The target was an excisionase family DNA binding protein from Micromonosporaceae.

Target sequence: MWTEERIRALGAVTTVATAASIFAISRSTAYELVQLNEFPVPVLRFGSRYRVPVAAIIAALHMAPAADSEEPHRTT

Starting nanobody, numbered sequentially along its chain: EVQLVESGGGLVQAGESLRLSCAASGSRLALIIVGWYRQPPGKQREGVAAIIGDGSPNYAESVKGRFAISKANAKNTVYLQMNSLRPEDTAVYYCKVYLQNRDYWGQGTQVTVSS

Here is the predicted structure of the unmutated complex.
């Protein structure tokens, strides 16, 4: 189970495979989305490898509804 | 650009069920971070249900056990099954998709529950 603490522990960037696990999608689907430029967050290329910014993953996860009914960080 | 169209709203009696649909344009798998929101009359828009990928859904406490979010990725569509509807569920219901630093919203579908 991915918690925000475990995600932040990945460092500044992670792999597409790890990001796929966080977003609960298969590795094959994740690489297909990268090729289509439709992965949920930006993907960076370093040489021949892809990297996913961990901060972008955290930001995307914060857009999901919380268990409480208010979203104080969603205004403006 | 992602375009979202909600459907399935209407007028129902308390205790009845409705299923809302939100169809996204295209055949792409862009519906990874997706949820349903509602805006009751005279109130702020509030989160109702969300799902990330094929993971476990999240629900607002007021709808747990009554509402269920699901997806059909092959149809690029997300659903909200609303059971045991109550008058306080009356609202305009919106779907939202988060993709690459942008929120995409549908125009909404009205749900009215009479007692």

All structures and binding outcomes described here were computed, not measured.

## Design 1

Binder Gly53 was changed to Leu, Asp54 to His and Asp103 to Glu. Gly53 and Asp54, in CDR2, had made backbone hydrogen bonds with target Phe23 and Ala24, while Asp103 grazed target Met63. Predicted binding was weaker than for the starting design. The nanobody could not be placed reliably, possibly because bulkier side chains disturbed the backbone pairing.

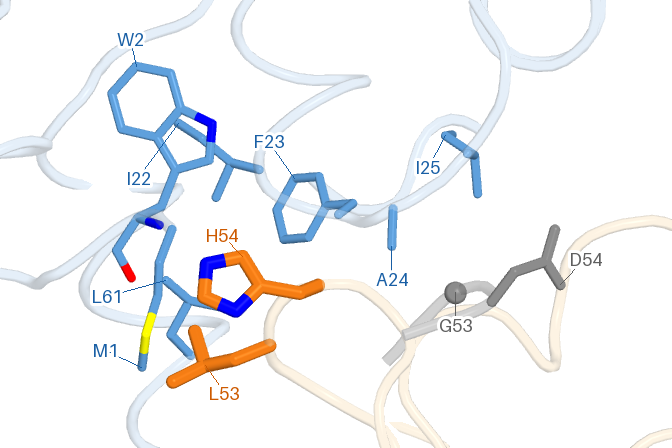
Gly53 to Leu and Asp54 to His are overlaid on the earlier pose near target Phe23 and Ala24, with old side chains gray, new ones orange and target residues blue. Each close-up shows one of several predicted models, with close polar atoms joined by dashes; a bond that most other predictions lack is treated as absent in the text.

## Design 2

In CDR3, binder Asn101, which brushed target Pro42, was changed to Gly. The prediction was essentially unchanged, and the start remained the running best. Gly101 made no lasting contact, suggesting that the side chain had contributed little here.

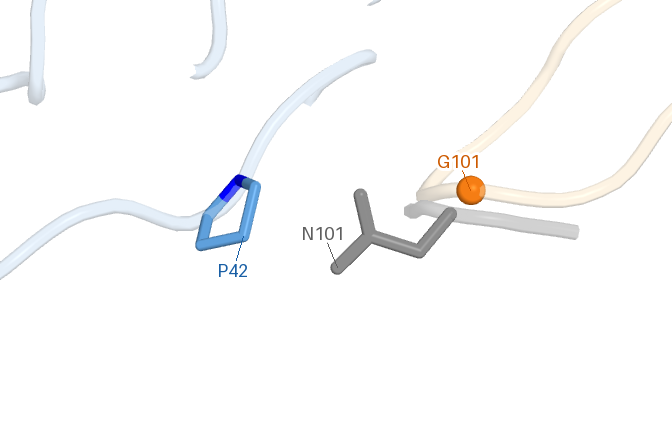
Asn101 to Gly is shown beside target Pro42.

## Design 3

The binder changes were Leu29 to Ile, Asp54 to Glu and Gly55 to Phe. Leu29 had rested against target Leu33, Asp54 had paired with the backbone of target Ala24, and Gly55 had skimmed that alanine. The calculation strongly disfavored the combination. No dependable pose emerged, and no single change could be blamed.

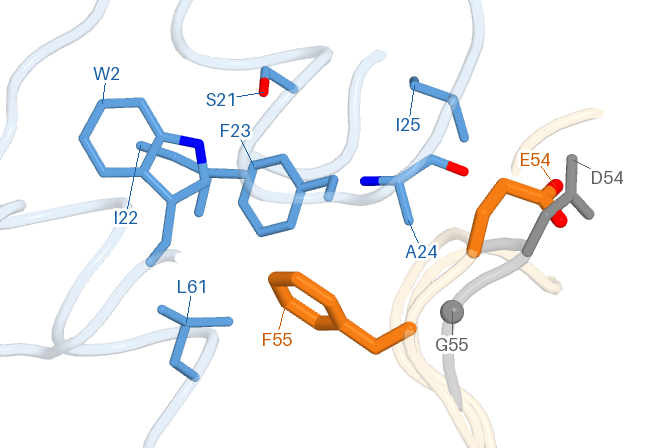
Asp54 to Glu and Gly55 to Phe are overlaid on the earlier pose near target Phe23 and Ala24.

## Design 4

Binder Tyr98, lying against target Ala60 and Met63, was changed to Ile. Predicted binding stayed about level, and the change was not kept. Ile98 retained the Met63 contact, while binder Gln100 and Asn101 gained backbone hydrogen bonds with target Phe39 and Pro40, perhaps offsetting the lost ring.

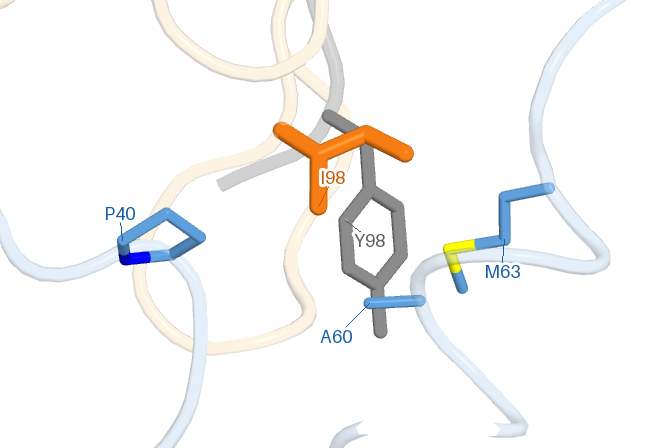
Tyr98 to Ile is shown with target Pro40, Ala60 and Met63.

## Design 5

Binder Asp54, the backbone partner of target Ala24, was changed alone to Leu. This design was disfavored by the calculation and had no reliable placement. Although the original bond used only backbone atoms, the short polar side chain may have supported the CDR2 turn.

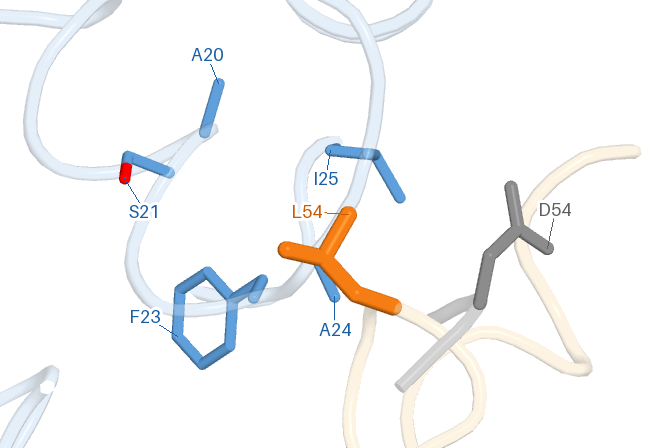
Asp54 to Leu is overlaid on the earlier pose near target Phe23, Ala24 and Ile25.

## Design 6

In CDR1, binder Arg28, in slight contact with target Leu36 and Glu38, was changed to Lys. The calculation showed no clear preference, so Arg stayed. Lys28 formed a salt bridge with target Glu32 and a hydrogen bond from its backbone to Glu38. Such polar contacts may gain little when they compete with water.

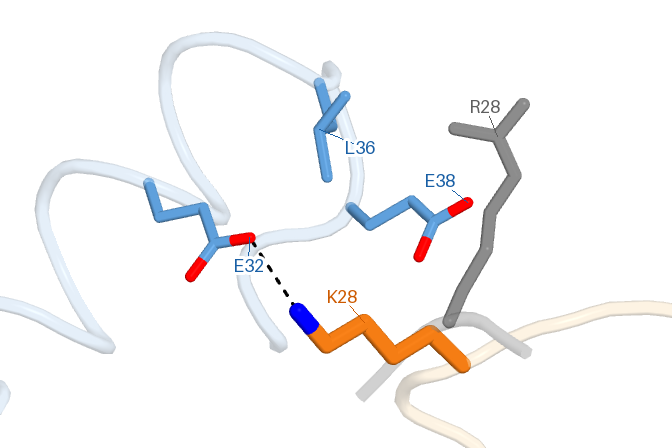
Arg28 to Lys is shown with target Glu32, Leu36 and Glu38.

## Design 7

Binder Leu29 was changed to Gly, Leu99 to Ile and Gln100 to Asn. The leucines had contacted target Leu33 and Pro40, respectively, and Gln100 had hydrogen-bonded to the backbone of target Asn37, Phe39 and Pro40. Predicted binding was stronger, and this design became the running best.

Gly29 only grazed the target, Ile99 lay against target Glu38, and Asn100 paired backbone to backbone with target Phe39 and Pro40. The backbone of binder Arg28 also bonded to Glu38, and binder Ile52 reached target Leu61 and Ala64. The loops may have settled more closely, though the credit could not be divided among the changes.

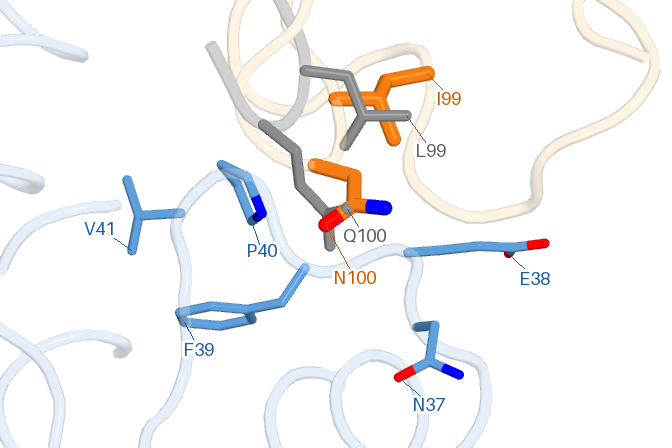
Leu99 to Ile and Gln100 to Asn are shown along target Asn37 through Val41.

## Design 8

Binder Ala30, which had no persistent target contact, was changed to Ser. Predicted binding was much weaker, with no trustworthy pose. The contacts did not explain this result, although an altered CDR1 shape was possible.

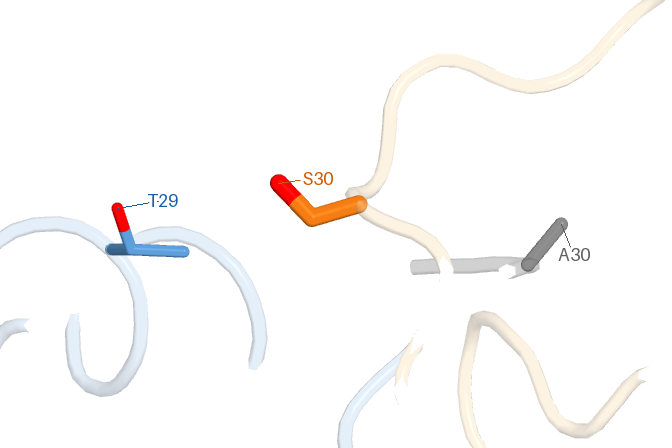
Ala30 to Ser is overlaid on the earlier pose near target Thr29.

## Design 9

The binder changes were Ile52 to Glu, Gly53 to Arg and Asn100 to Asp. Ile52 had touched target Phe23, Leu61 and Ala64, while Gly53 paired with the target backbone at Phe23, and Asn100 at Phe39 and Pro40. The calculation strongly disfavored this set and found no convincing placement. Putting charges against a nonpolar patch was a plausible cause.

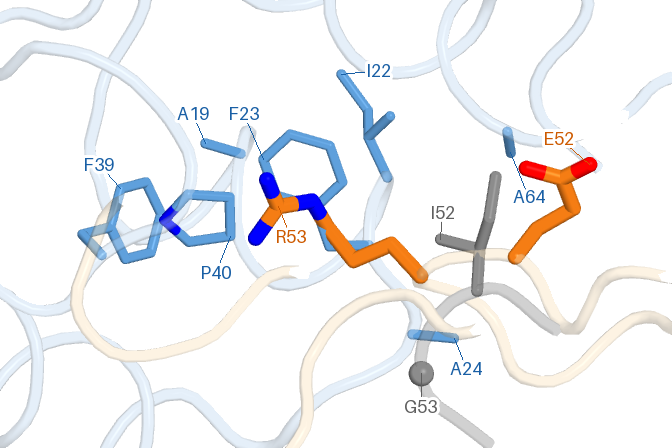
Ile52 to Glu and Gly53 to Arg are overlaid on the earlier pose near target Phe23 and Ala64.

## Design 10

Binder Ser27 was changed to Arg, Gly53 to Met and Gly55 to Trp. Ser27 and Gly55 had brushed target Glu38 and Ala24, respectively, and Gly53 had bonded to target Phe23. Much weaker binding was predicted. The pose was uncertain, perhaps because the CDR2 turn could not accommodate large residues in place of its glycines.

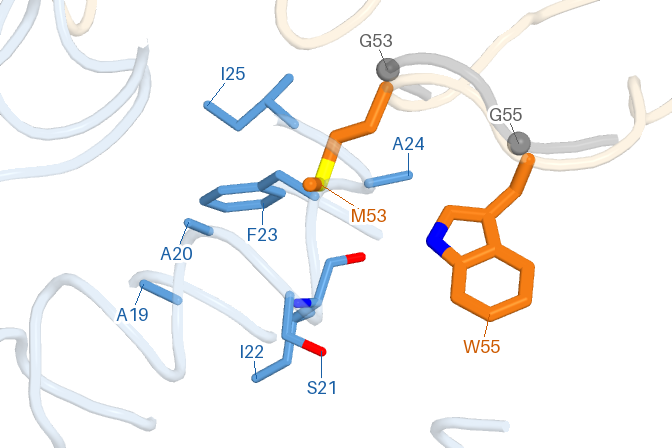
Gly53 to Met and Gly55 to Trp are overlaid on the earlier pose along target Ala19 through Ile25.

## Design 11

This design changed binder Ser27 to Val, Asn58 to Tyr and Asn101 to Phe. Ser27 and Asn58 had lightly touched target Glu38 and Pro65, while Asn101 paired with the backbone of target Pro40 and leaned on Pro42. The design was strongly disfavored by the calculation. No reliable complex resulted, and crowding of the target loop by Phe101 was only one possible cause.

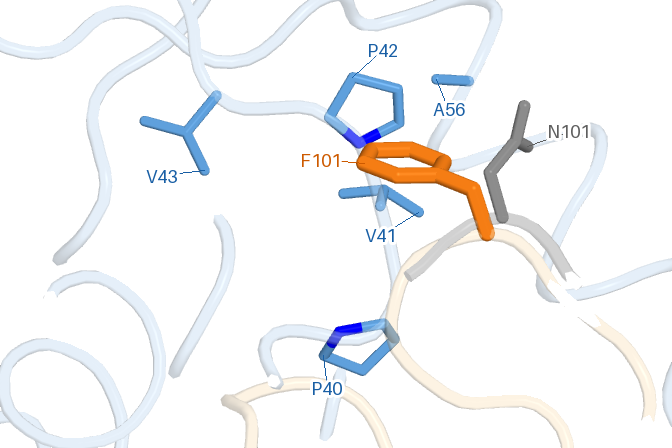
Asn101 to Phe is overlaid on the earlier pose near target Pro40, Val41 and Pro42.

## Design 12

Binder Tyr98, still against target Ala60 and Met63, was again changed to Ile, now alongside Gly29, Ile99 and Asn100. The calculation favored it, making this the running best. Ile98 contacted Met63, binder Asn100 gained a hydrogen bond to target Asn37, and binder Asn101 reached target Val41, although some packing was lost elsewhere. Since the same change was neutral in design 4, its benefit apparently depended on the changes from design 7.

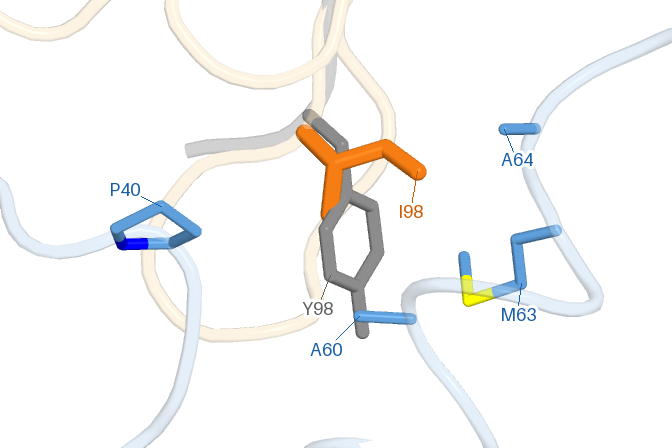
Tyr98 to Ile is shown with target Pro40, Ala60, Met63 and Ala64.

## Design 13

Binder Ile32, nestled among target Ile25, Leu33 and Pro40, was changed to Leu. Predicted binding became much weaker. Leu32 kept those partners and added target Phe23, while binder Asn101 lost target Val41. These contacts hardly explained so large a drop, which may have reflected the different branching of the side chain.

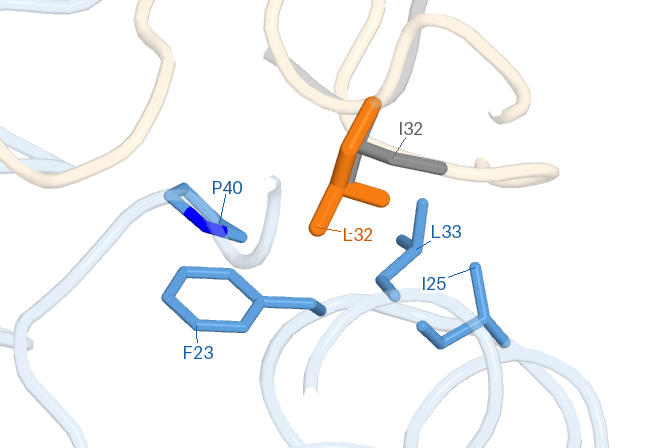
Ile32 to Leu is shown with target Phe23, Ile25, Leu33 and Pro40.

## Design 14

Binder Gly53, the backbone partner of target Phe23, was changed alone to Ser. The calculation strongly disfavored this change. Ser53 hydrogen-bonded to the backbone of target Phe23 and Ala24, but the pose shifted, separating binder Ile32 from target Leu33 and binder Ile52 from target Phe23. Together with the earlier replacements, this suggested a need for glycine's small size or backbone freedom.

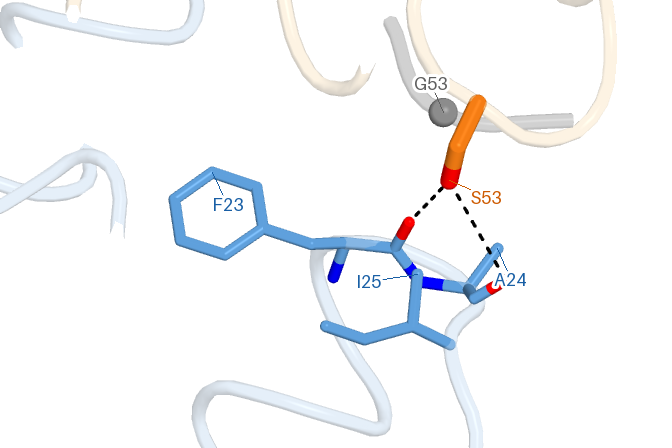
Gly53 to Ser is shown with target Phe23, Ala24 and Ile25.

## Design 15

Binder Ile32, in contact with target Ile25, Leu33 and Pro40, was changed to Phe. Binding was predicted to be much weaker. No credible pose was found, probably because the ring fitted this nonpolar site poorly.

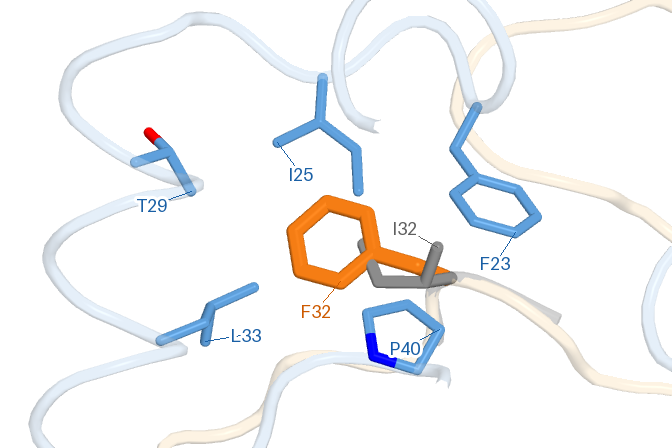
Ile32 to Phe is overlaid on the earlier pose near target Ile25, Leu33 and Pro40.

## Design 16

Binder Asn58, which by now rested on target Ala67, was changed to Lys. Stronger binding was predicted, and Lys58 joined the running best. It lay against target Ala64, as did binder Ala50, while binder Ile52 regained target Leu61 and binder Arg28 met target Leu36. Some contacts were lost, including a hydrogen bond from binder Lys96 to target Met63. With no salt bridge from Lys58, its long aliphatic stem may have mattered more than its charge.

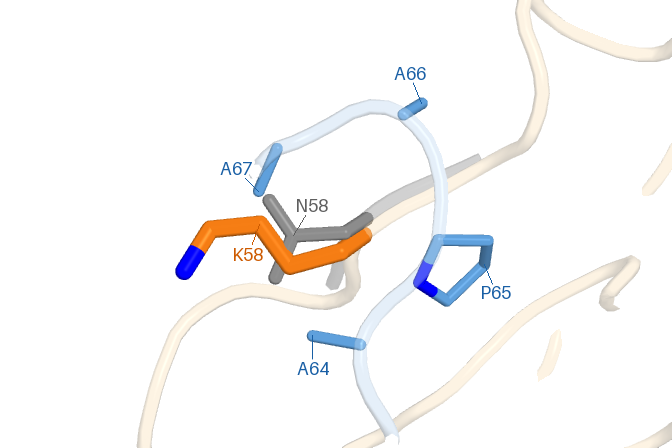
Asn58 to Lys is shown along target Ala64 through Ala67.

## Design 17

Binder Lys58 was changed back to Asn, Asn100 back to Gln, and Asn101 to Gly. Lys58 had touched target Ala64, Asn100 target Asn37 and Phe39, and Asn101 target Pro40 and Pro42. The combination was disfavored by the calculation. Gln100 added hydrogen bonds to the target backbone, but Asn58 moved to target Ala66 and Gly101 lacked the Pro42 contact. Lost packing may have outweighed the new bonds.

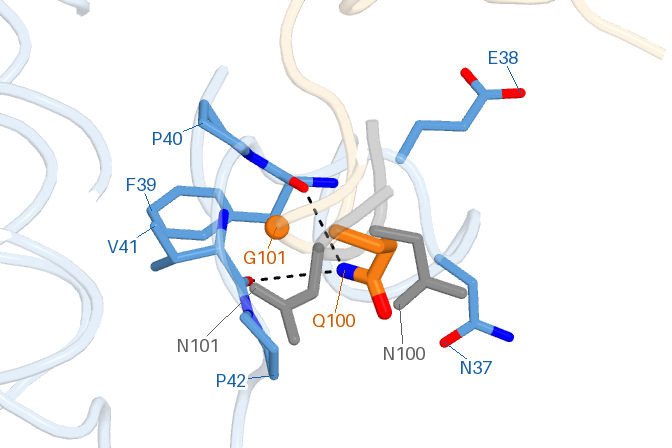
Asn100 to Gln and Asn101 to Gly are shown along target Asn37 through Pro42.

## Design 18

Binder Ile32, set against target Ile25, Leu33 and Pro40, was changed to Val. Predicted binding was about the same, so Ile stayed. Val32 exchanged target Leu33 for Phe23 and kept the other partners. Unlike Leu and Phe, Val shares the beta-branching of Ile, which may be the shape this site accepts.

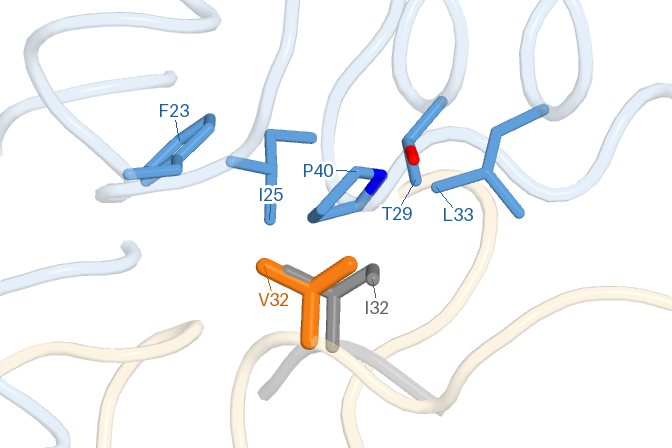
Ile32 to Val is shown with target Phe23, Ile25, Leu33 and Pro40.

## The final design and what the predictions favored

Design 16 was the overall best, carrying Leu29 to Gly, Asn58 to Lys, Tyr98 to Ile, Leu99 to Ile and Gln100 to Asn. Its predicted binding was much stronger than that of the start, and its interface was modelled with moderate confidence.

Final sequence: EVQLVESGGGLVQAGESLRLSCAASGSRGALIIVGWYRQPPGKQREGVAAIIGDGSPKYAESVKGRFAISKANAKNTVYLQMNSLRPEDTAVYYCKVIINNRDYWGQGTQVTVSS

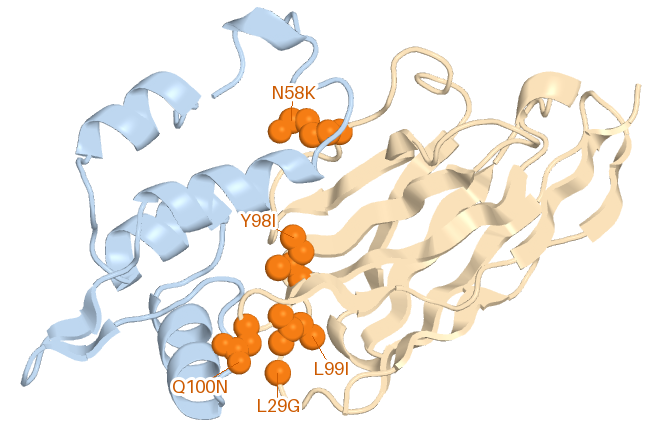
The final complex is shown with the target pale blue, the binder pale orange and side chains that differ from the start as orange spheres.

The predictions favored aliphatic side chains on the target's nonpolar surface: beta-branched Ile or Val at binder position 32 against target Ile25 and Pro40, binder Ile33 and Ile52 against target Phe23, and binder Lys58 along target Ala64. Binder Ile98, on target Met63, was favored only once Gly29, Ile99 and Asn100 were present.

They also favored keeping backbone pairing with two target loops, through binder Gly53 and Asp54 beside target Phe23 and Ala24, and binder Asn100 and Asn101 beside target Phe39 and Pro40. The binder changes to avoid were Leu or Phe at 32, Ser at 30 or 53, Leu at 54, and combinations bringing bulk or new charge into positions 52 to 55. Extra hydrogen bonds or a salt bridge did not by themselves ensure stronger predicted binding.